# A minibinder against a Leptospira peptidase M23 domain-containing protein

The surface covered by this 87-residue minibinder was a patch of loops and strands on a peptidase M23 domain-containing protein from Leptospira, where aromatic rings lay among small and acidic residues. All structures and effects on binding were computed, not measured.

Target sequence: MRTTDPFPILKRYPTFHAIDFEFPVGGKYADGYYLAQKFGTENAKFGGRKHLGEDWNALTGGDSDFAAPVYAFGNGVVSEIADYGGGWGKVVRIVHIQNLANGNIYHLETVYAHLHTIDVEPGQLVKKTEWIGTIGDAEGSYPAHLHFELRSKVGAPLGGGYGLSTDGFLPPTRWLMQYGPKEKSFNEETFQWIGEKNGTL

Starting binder: MSYREVELSDEEFKRRKVEIMSRAKREGVRPRYREASPSPSGYRVLAEITVKFRDRDSSGNTITTTYDLLITPDGRKFLRTREERRR

Predicted structure:
Amino acid sequence: MRTTDPFPILKRYPTFHAIDFEFPVGGKYADGYYLAQKFGTENAKFGGRKHLGEDWNALTGGDSDFAAPVYAFGNGVVSEIADYGGGWGKVVRIVHIQNLANGNIYHLETVYAHLHTIDVEPGQLVKKTEWIGTIGDAEGSYPAHLHFELRSKVGAPLGGGYGLSTDGFLPPTRWLMQYGPKEKSFNEETFQWIGEKNGTL
Amino acid sequence: MSYREVELSDEEFKRRKVEIMSRAKREGVRPRYREASPSPSGYRVLAEITVKFRDRDSSGNTITTTYDLLITPDGRKFLRTREERRR
């Protein structure tokens, strides 16, 4: 596990503060991927604990997303890289300072788990959509997919990916509905991005 | 321009995908997802990931190599390679 303190770096480089965000896979609307497990979903195998992130799989199924690129959710600084082994596997953590137009500021952290490669270093400044690694399978512990978390508590212990409470965690897709690309609509019943606004009908 | 399309085993497809993605990272090329289109061989594909590279040959021509990683609805895997040479 290799870490750095992200806030002195972000203070020095305000052009690496985040304004908006994009999905870490498949571009603006996760093209070629689907949400295999939603944020907050209760799982009977974990005693009814809630999923603390989102799991993204390729539409082609199986291990077909293995080695596909993973991108930074927004501007920020890499605070940690590690190979935890087990169910977590290879992990990147990135810290973001989100500046809002109204002057409000959020401190956020994104977690990218089950990676095949880590292509960044602690202390590295990243831009939104910068390549940071590739999708893996946690050394065969799961079919290949991305486990992605958005946290409001920066630097908290990694935990287990499921919890009794979602305190300190944010729903990534809902965050993108507010602070992400606006060309498509999101249908909350189907949990799918629906058609581009064509303008011509 | 040349065109080649080869069916791969699951292991070969994974290995080739790792190689292509490693090159894409090194060269700063972003892979692109596309919904399937019919192949020149006539089989259907479910989806493809396309990665395009540019090189130069010894004569100074630009060589554009396009790799398409293809998966069919029944799970067969293909690698399509397209090359174009331009002055």

The binder's first helix lay across target Phe66, Pro69 and Trp131. The following loop reached target Tyr71, and the binder's strands met target Asp31, Gly32 and Thr60. Each trial made one or two swaps in the baseline, meaning the best design so far.

## The target's Thr60 to Phe66 stretch

With K17A, the binder was predicted to rank far below the baseline. On the helix, binder Lys17 had hydrogen-bonded to the backbone of target Ser64 and Phe66 and rested against Ala68. Alanine lacks the reach and the amine for those bonds, which may explain why the variant could not be placed reliably.

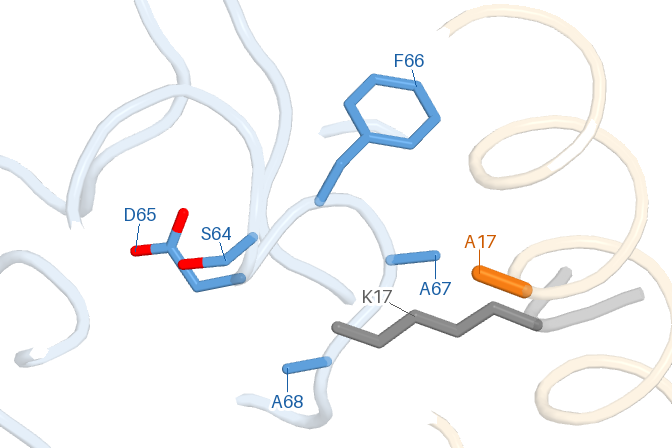
K17A near target Ser64, Phe66 and Ala68, with the old side chain gray, the new one orange and target residues blue. Only one of the repeated predictions is pictured each time, with dashes for its possible hydrogen bonds; the description keeps to bonds found in a majority of the models.

The I71Q variant came next, and its computed verdict was an impaired binder. On strand 4, binder Ile71 had touched target Thr60 and Ser64, whereas glutamine kept only Thr60. A flexible, polar amide probably fitted less well than the branched hydrocarbon.

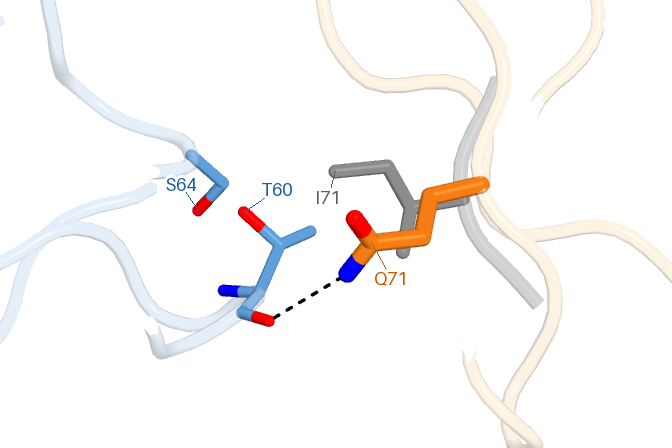
I71Q beside target Thr60 and Ser64.

## Around target Pro69, Tyr71 and Trp131

In the M21Q+R30Q variant, the modelled bond with the target was far weaker than in the baseline. Binder Met21 had lain against target Pro69 and Trp131, while binder Arg30, in the loop, met target Tyr71 and hydrogen-bonded to the Thr129 backbone. No dependable binding arrangement emerged, and either swap could have been responsible.

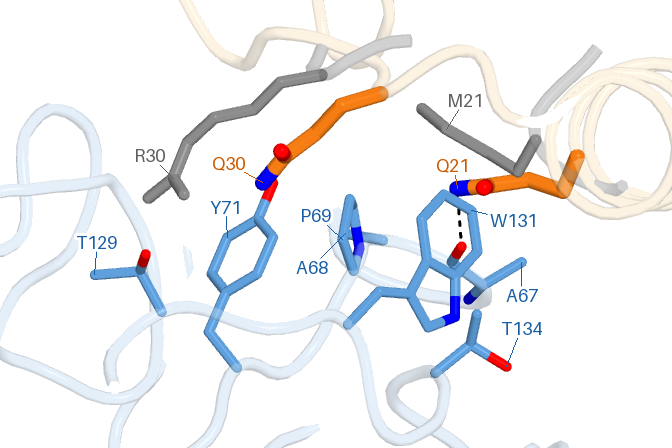
M21Q+R30Q with target Pro69, Tyr71, Thr129 and Trp131.

The predicted verdict on Y33H+R34F was improved binding, and both swaps entered the baseline. On strand 2, binder Tyr33 had contacted target Asp31 and Gly32, while Arg34 had no lasting partner. Now Phe34 covered those residues, and His33 lay against target Gly26, Gly27, Pro69 and Tyr71, hydrogen-bonding to the last. Binder Arg30 also gained packing against target Thr129. The pair probably helped by covering more surface, since glycines leave backbone open to flat rings.

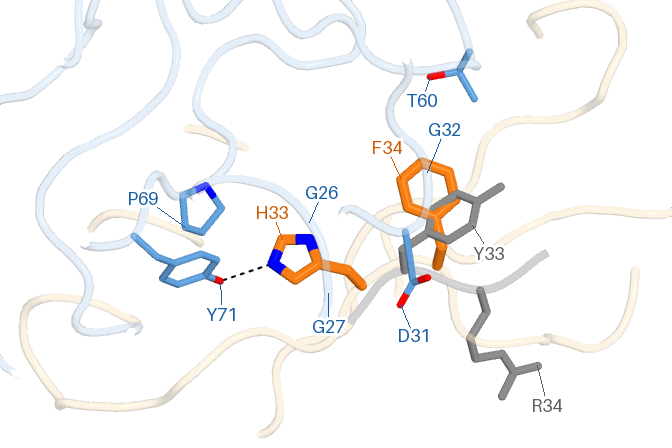
Y33H+R34F among target Gly26, Gly27, Asp31, Gly32, Pro69 and Tyr71.

If tested, M21P+I71T was expected to come out far behind the baseline. Binder Met21 had contacted target Pro69 and Trp131, and binder Ile71 target Thr60, but the variant's placement was uncertain. Proline tends to break helices and threonine offers less nonpolar surface than isoleucine, so both were plausible causes.

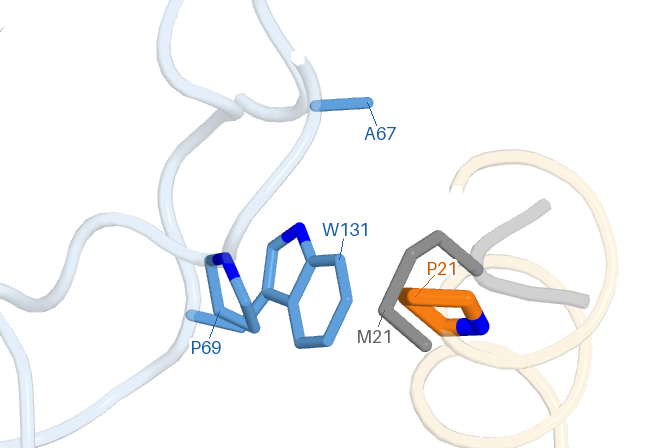
M21P near target Ala67, Pro69 and Trp131.

With M21A+K25R, the binder's computed rank fell far below the baseline. On the helix, Arg25 kept lysine's contacts with target Asp119 and Trp131, but Ala21 reached only Trp131 and lost Pro69. Packing also lapsed between binder Lys17, Arg30 and His33 and target Ala68, Thr129 and Tyr71, respectively, suggesting a wider loosening.

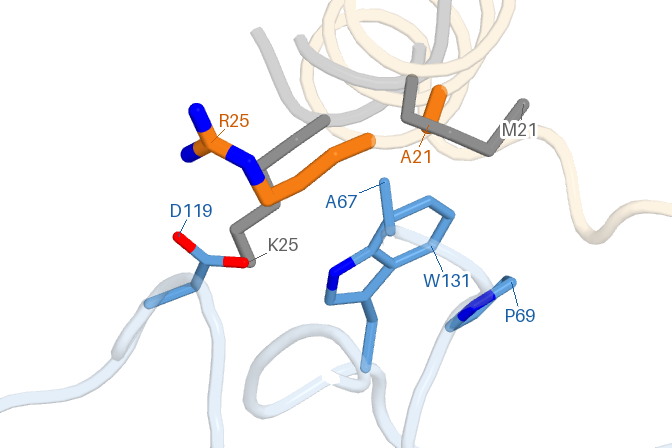
M21A+K25R with target Pro69, Asp119 and Trp131.

For the K25R+H33Y variant, the prediction was an impaired binder. Arg25 added a hydrogen bond to the backbone of target Asp119. Binder Tyr33, however, gave up histidine's contacts, including the bond to target Tyr71, and touched only Asp31. Binder Phe34 lost target Asp31 and Gly32, perhaps displaced by the tyrosine, and binder Lys14 lost a salt bridge to target Asp63.

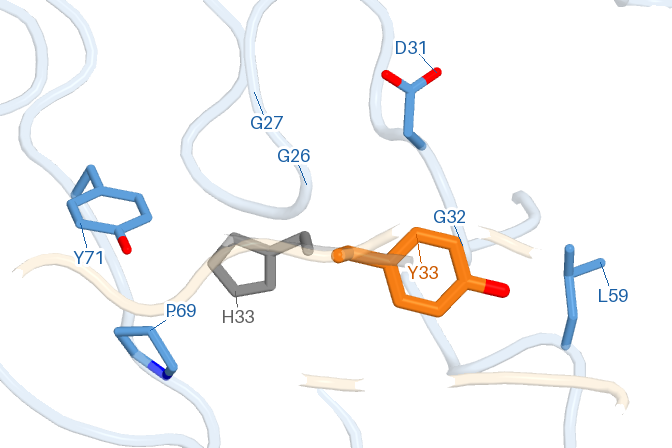
H33Y near target Gly26, Asp31, Pro69 and Tyr71.

In the V29I+P31N variant, predicted binding was much weaker than in the baseline. In the binder's loop, Val29 had only grazed target Trp131, while Pro31 sat against both Pro69 and Trp131. No trustworthy complex was obtained. Losing proline's rigid, nonpolar ring was a plausible cause, although the swaps were not separated.

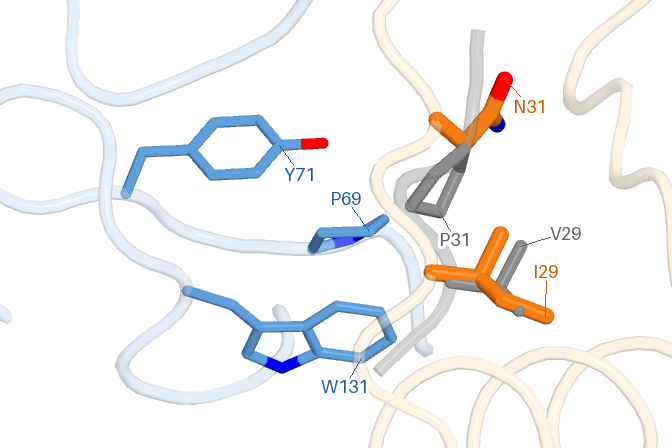
V29I+P31N laid onto the earlier design's pose, with target Pro69, Tyr71 and Trp131.

The computed verdict on K25R alone was essentially unchanged binding, so Lys25 stayed. Arginine kept the contacts with target Asp119 and Trp131 and added a hydrogen bond to the Asp119 backbone, without evident benefit. Either long, positive side chain seemed to suit this acidic and aromatic spot. That pointed to M21A and H33Y as the costly swaps in the earlier pairs containing K25R.

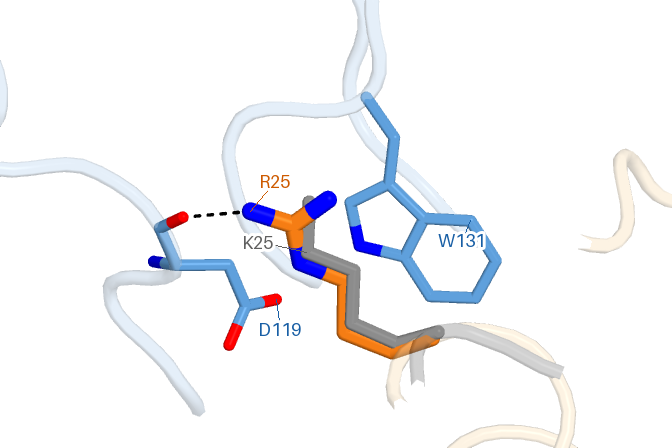
K25R beside target Asp119 and Trp131.

In a test, M21Y+K25E would be expected to finish far behind the baseline. Binder Met21 and Lys25 had shared target Trp131, and the variant found no convincing position. Tyrosine may have been too bulky beside target Pro69, or glutamate may have been repelled by target Asp119.

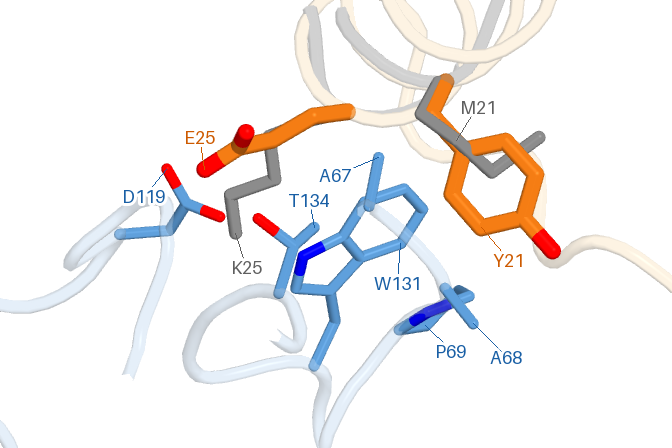
M21Y+K25E laid onto the earlier design's pose, with target Pro69, Asp119 and Trp131.

## The binder's helix, strand 4 and loops

With K14R, the binder was predicted to rank alongside the baseline, and Lys14 was retained. Both side chains reached from the helix to form a salt bridge with target Asp63 and lean on Phe66, consistent with their shared charge and long stems.

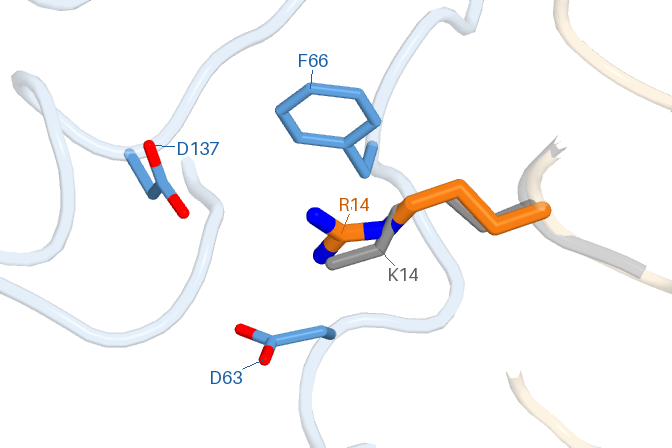
K14R near target Asp63, Phe66 and Asp137.

The P73R variant received a computed verdict of improved binder and became the baseline. Neither proline nor arginine at this loop position made a persistent contact with the target. Elsewhere, binder Phe34 gained target Tyr33, while binder Lys17 lost target Ala68. An indirect effect through loop shape was possible, but the contacts did not clearly explain the gain.

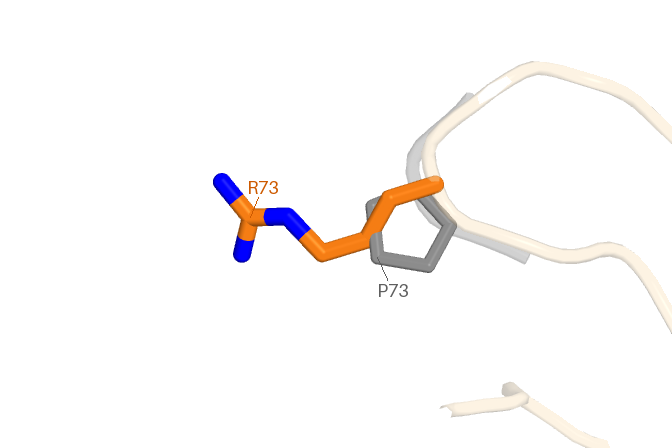
P73R, with no target residue close enough to be drawn.

In the I71L variant, the modelled bond was far weaker than in the baseline. Leucine still touched target Thr60, but binder Phe34 lost target Tyr33. Such a small change in contacts hardly explained so large a drop. Together with I71Q, it suggested that isoleucine's particular shape mattered, perhaps because branching near the backbone suits a strand.

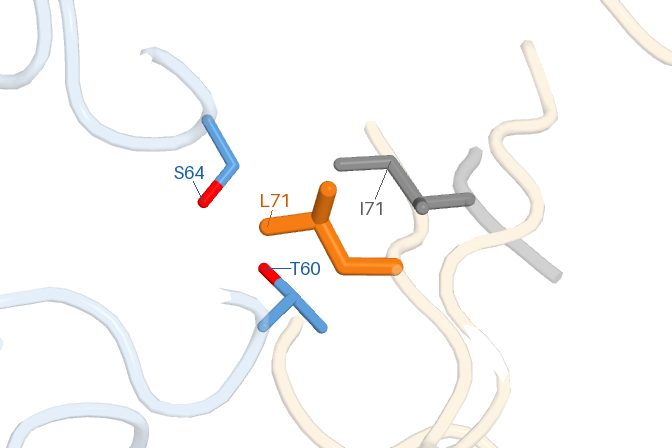
I71L beside target Thr60 and Ser64.

The predicted verdict on P31F was sharply reduced binding. Binder Pro31 had nestled against target Pro69 and Trp131, and with phenylalanine no reliable placement was found. A larger nonpolar ring apparently could not replace proline's compact shape or its restraint on the loop.

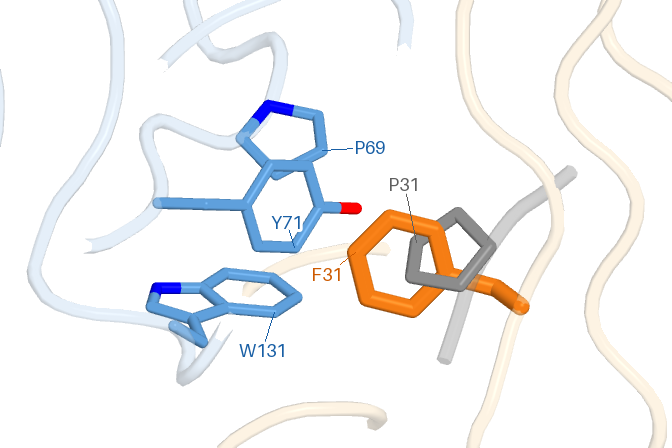
P31F with target Pro69, Tyr71 and Trp131.

## Facing target Phe66 and Thr60

If tested, V18A was expected to trail far behind the baseline. Binder Val18 had pressed against target Phe66, whereas alanine only brushed Phe66 and Ala67. Binder Leu46 gained target Thr60, but binder Phe34 lost target Asp31, Gly32 and Tyr33. Removing nonpolar bulk from the helix seemed to shift how the strands sat.

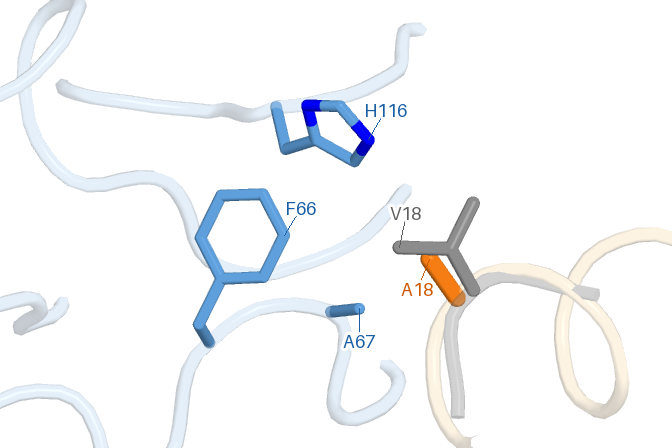
V18A near target Phe66, Ala67 and His116.

With K14M+L46F, the binder's predicted rank was far below the baseline. Met14 touched target Phe66, as Lys14 had, and Phe46 on strand 3 met target Thr60 more fully than leucine. However, binder Val18 lost target Phe66, and binder Phe34 lost target Asp31 and Gly32. Binder Glu35 also came near target Asp31, another negative charge. These changes may have outweighed a new hydrogen bond from binder Arg30 to target Thr129, though neither swap could be singled out.

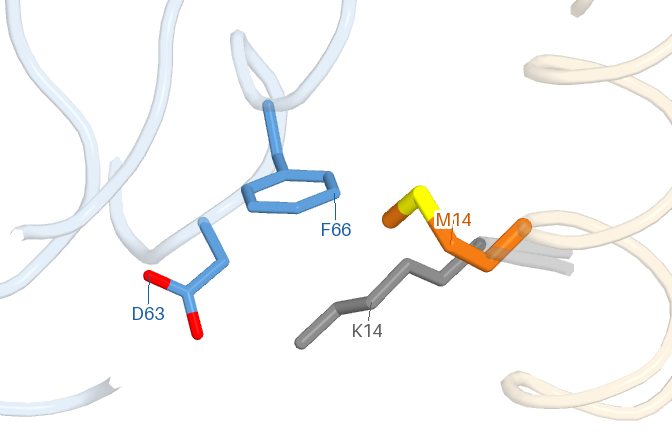
K14M beside target Asp63 and Phe66.

## The binder's strand 2 and the loop before it

For the V29D variant, the computed verdict was a severely impaired binder. Aspartate, like valine, only skimmed target Trp131. Yet binder His33 traded target Pro69 for Gly27, and binder Phe34 lost target Tyr33 and Thr60. The new charge may have disturbed the loop that positioned strand 2.

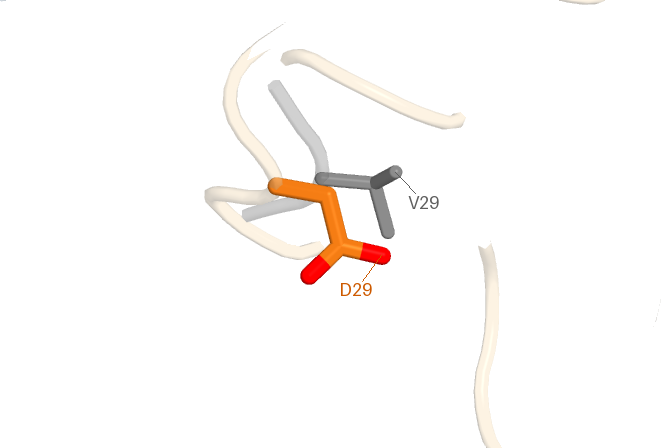
V29D, with no target residue near enough to be shown.

In the R30A+F34R variant, binding was predicted to be far weaker than in the baseline. Binder Arg30 had engaged target Tyr71 and Thr129, and binder Phe34 had covered target Asp31, Gly32, Tyr33 and Thr60. The variant had no well-defined position, and the loss of either side chain could have accounted for that.

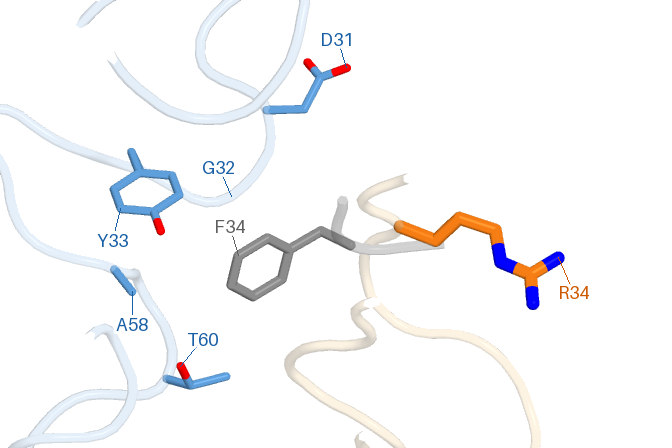
F34R laid onto the earlier design's pose, with target Asp31, Gly32, Tyr33 and Thr60.

## The whole interface

The best design carried Y33H+R34F+P73R. It was predicted to bind far better than the start, and its interface was modelled with confidence.

Final binder: MSYREVELSDEEFKRRKVEIMSRAKREGVRPRHFEASPSPSGYRVLAEITVKFRDRDSSGNTITTTYDLLITRDGRKFLRTREERRR

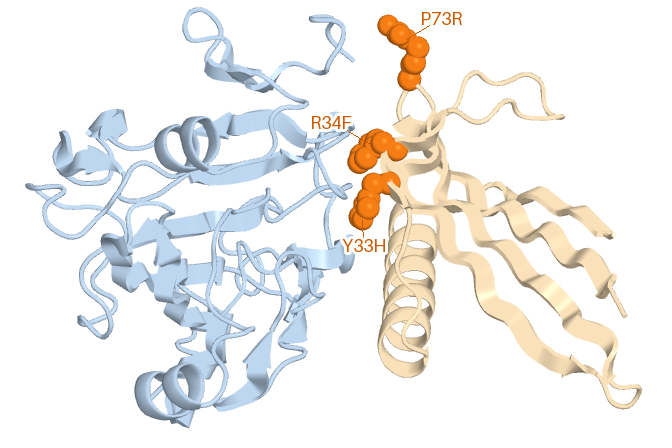
The final complex, with the target pale blue, the binder pale orange and side chains that differ from the start as orange spheres.

On the binder's helix, the predictions favored lysine at 17 to bond with the target backbone, valine at 18 against target Phe66, and a flexible, nonpolar methionine at 21 against target Pro69 and Trp131. Either lysine or arginine served at binder positions 14 and 25. Beyond the helix, they favored a compact Pro31 against target Trp131, His33 bonded to target Tyr71, an aromatic Phe34 over target Asp31 and Gly32, and Ile71 against target Thr60. Binder Arg73 helped without a steady contact, while Arg30 and Phe34 looked useful but were never changed alone.

The predictions argued against shrinking binder residues 17, 18 or 21, replacing Pro31 or Ile71, restoring tyrosine at 33, or placing a negative charge at 29. Overall, they favored closely fitted side chains on the target's rings, flanked by long, positive ones able to reach its backbone and acidic groups.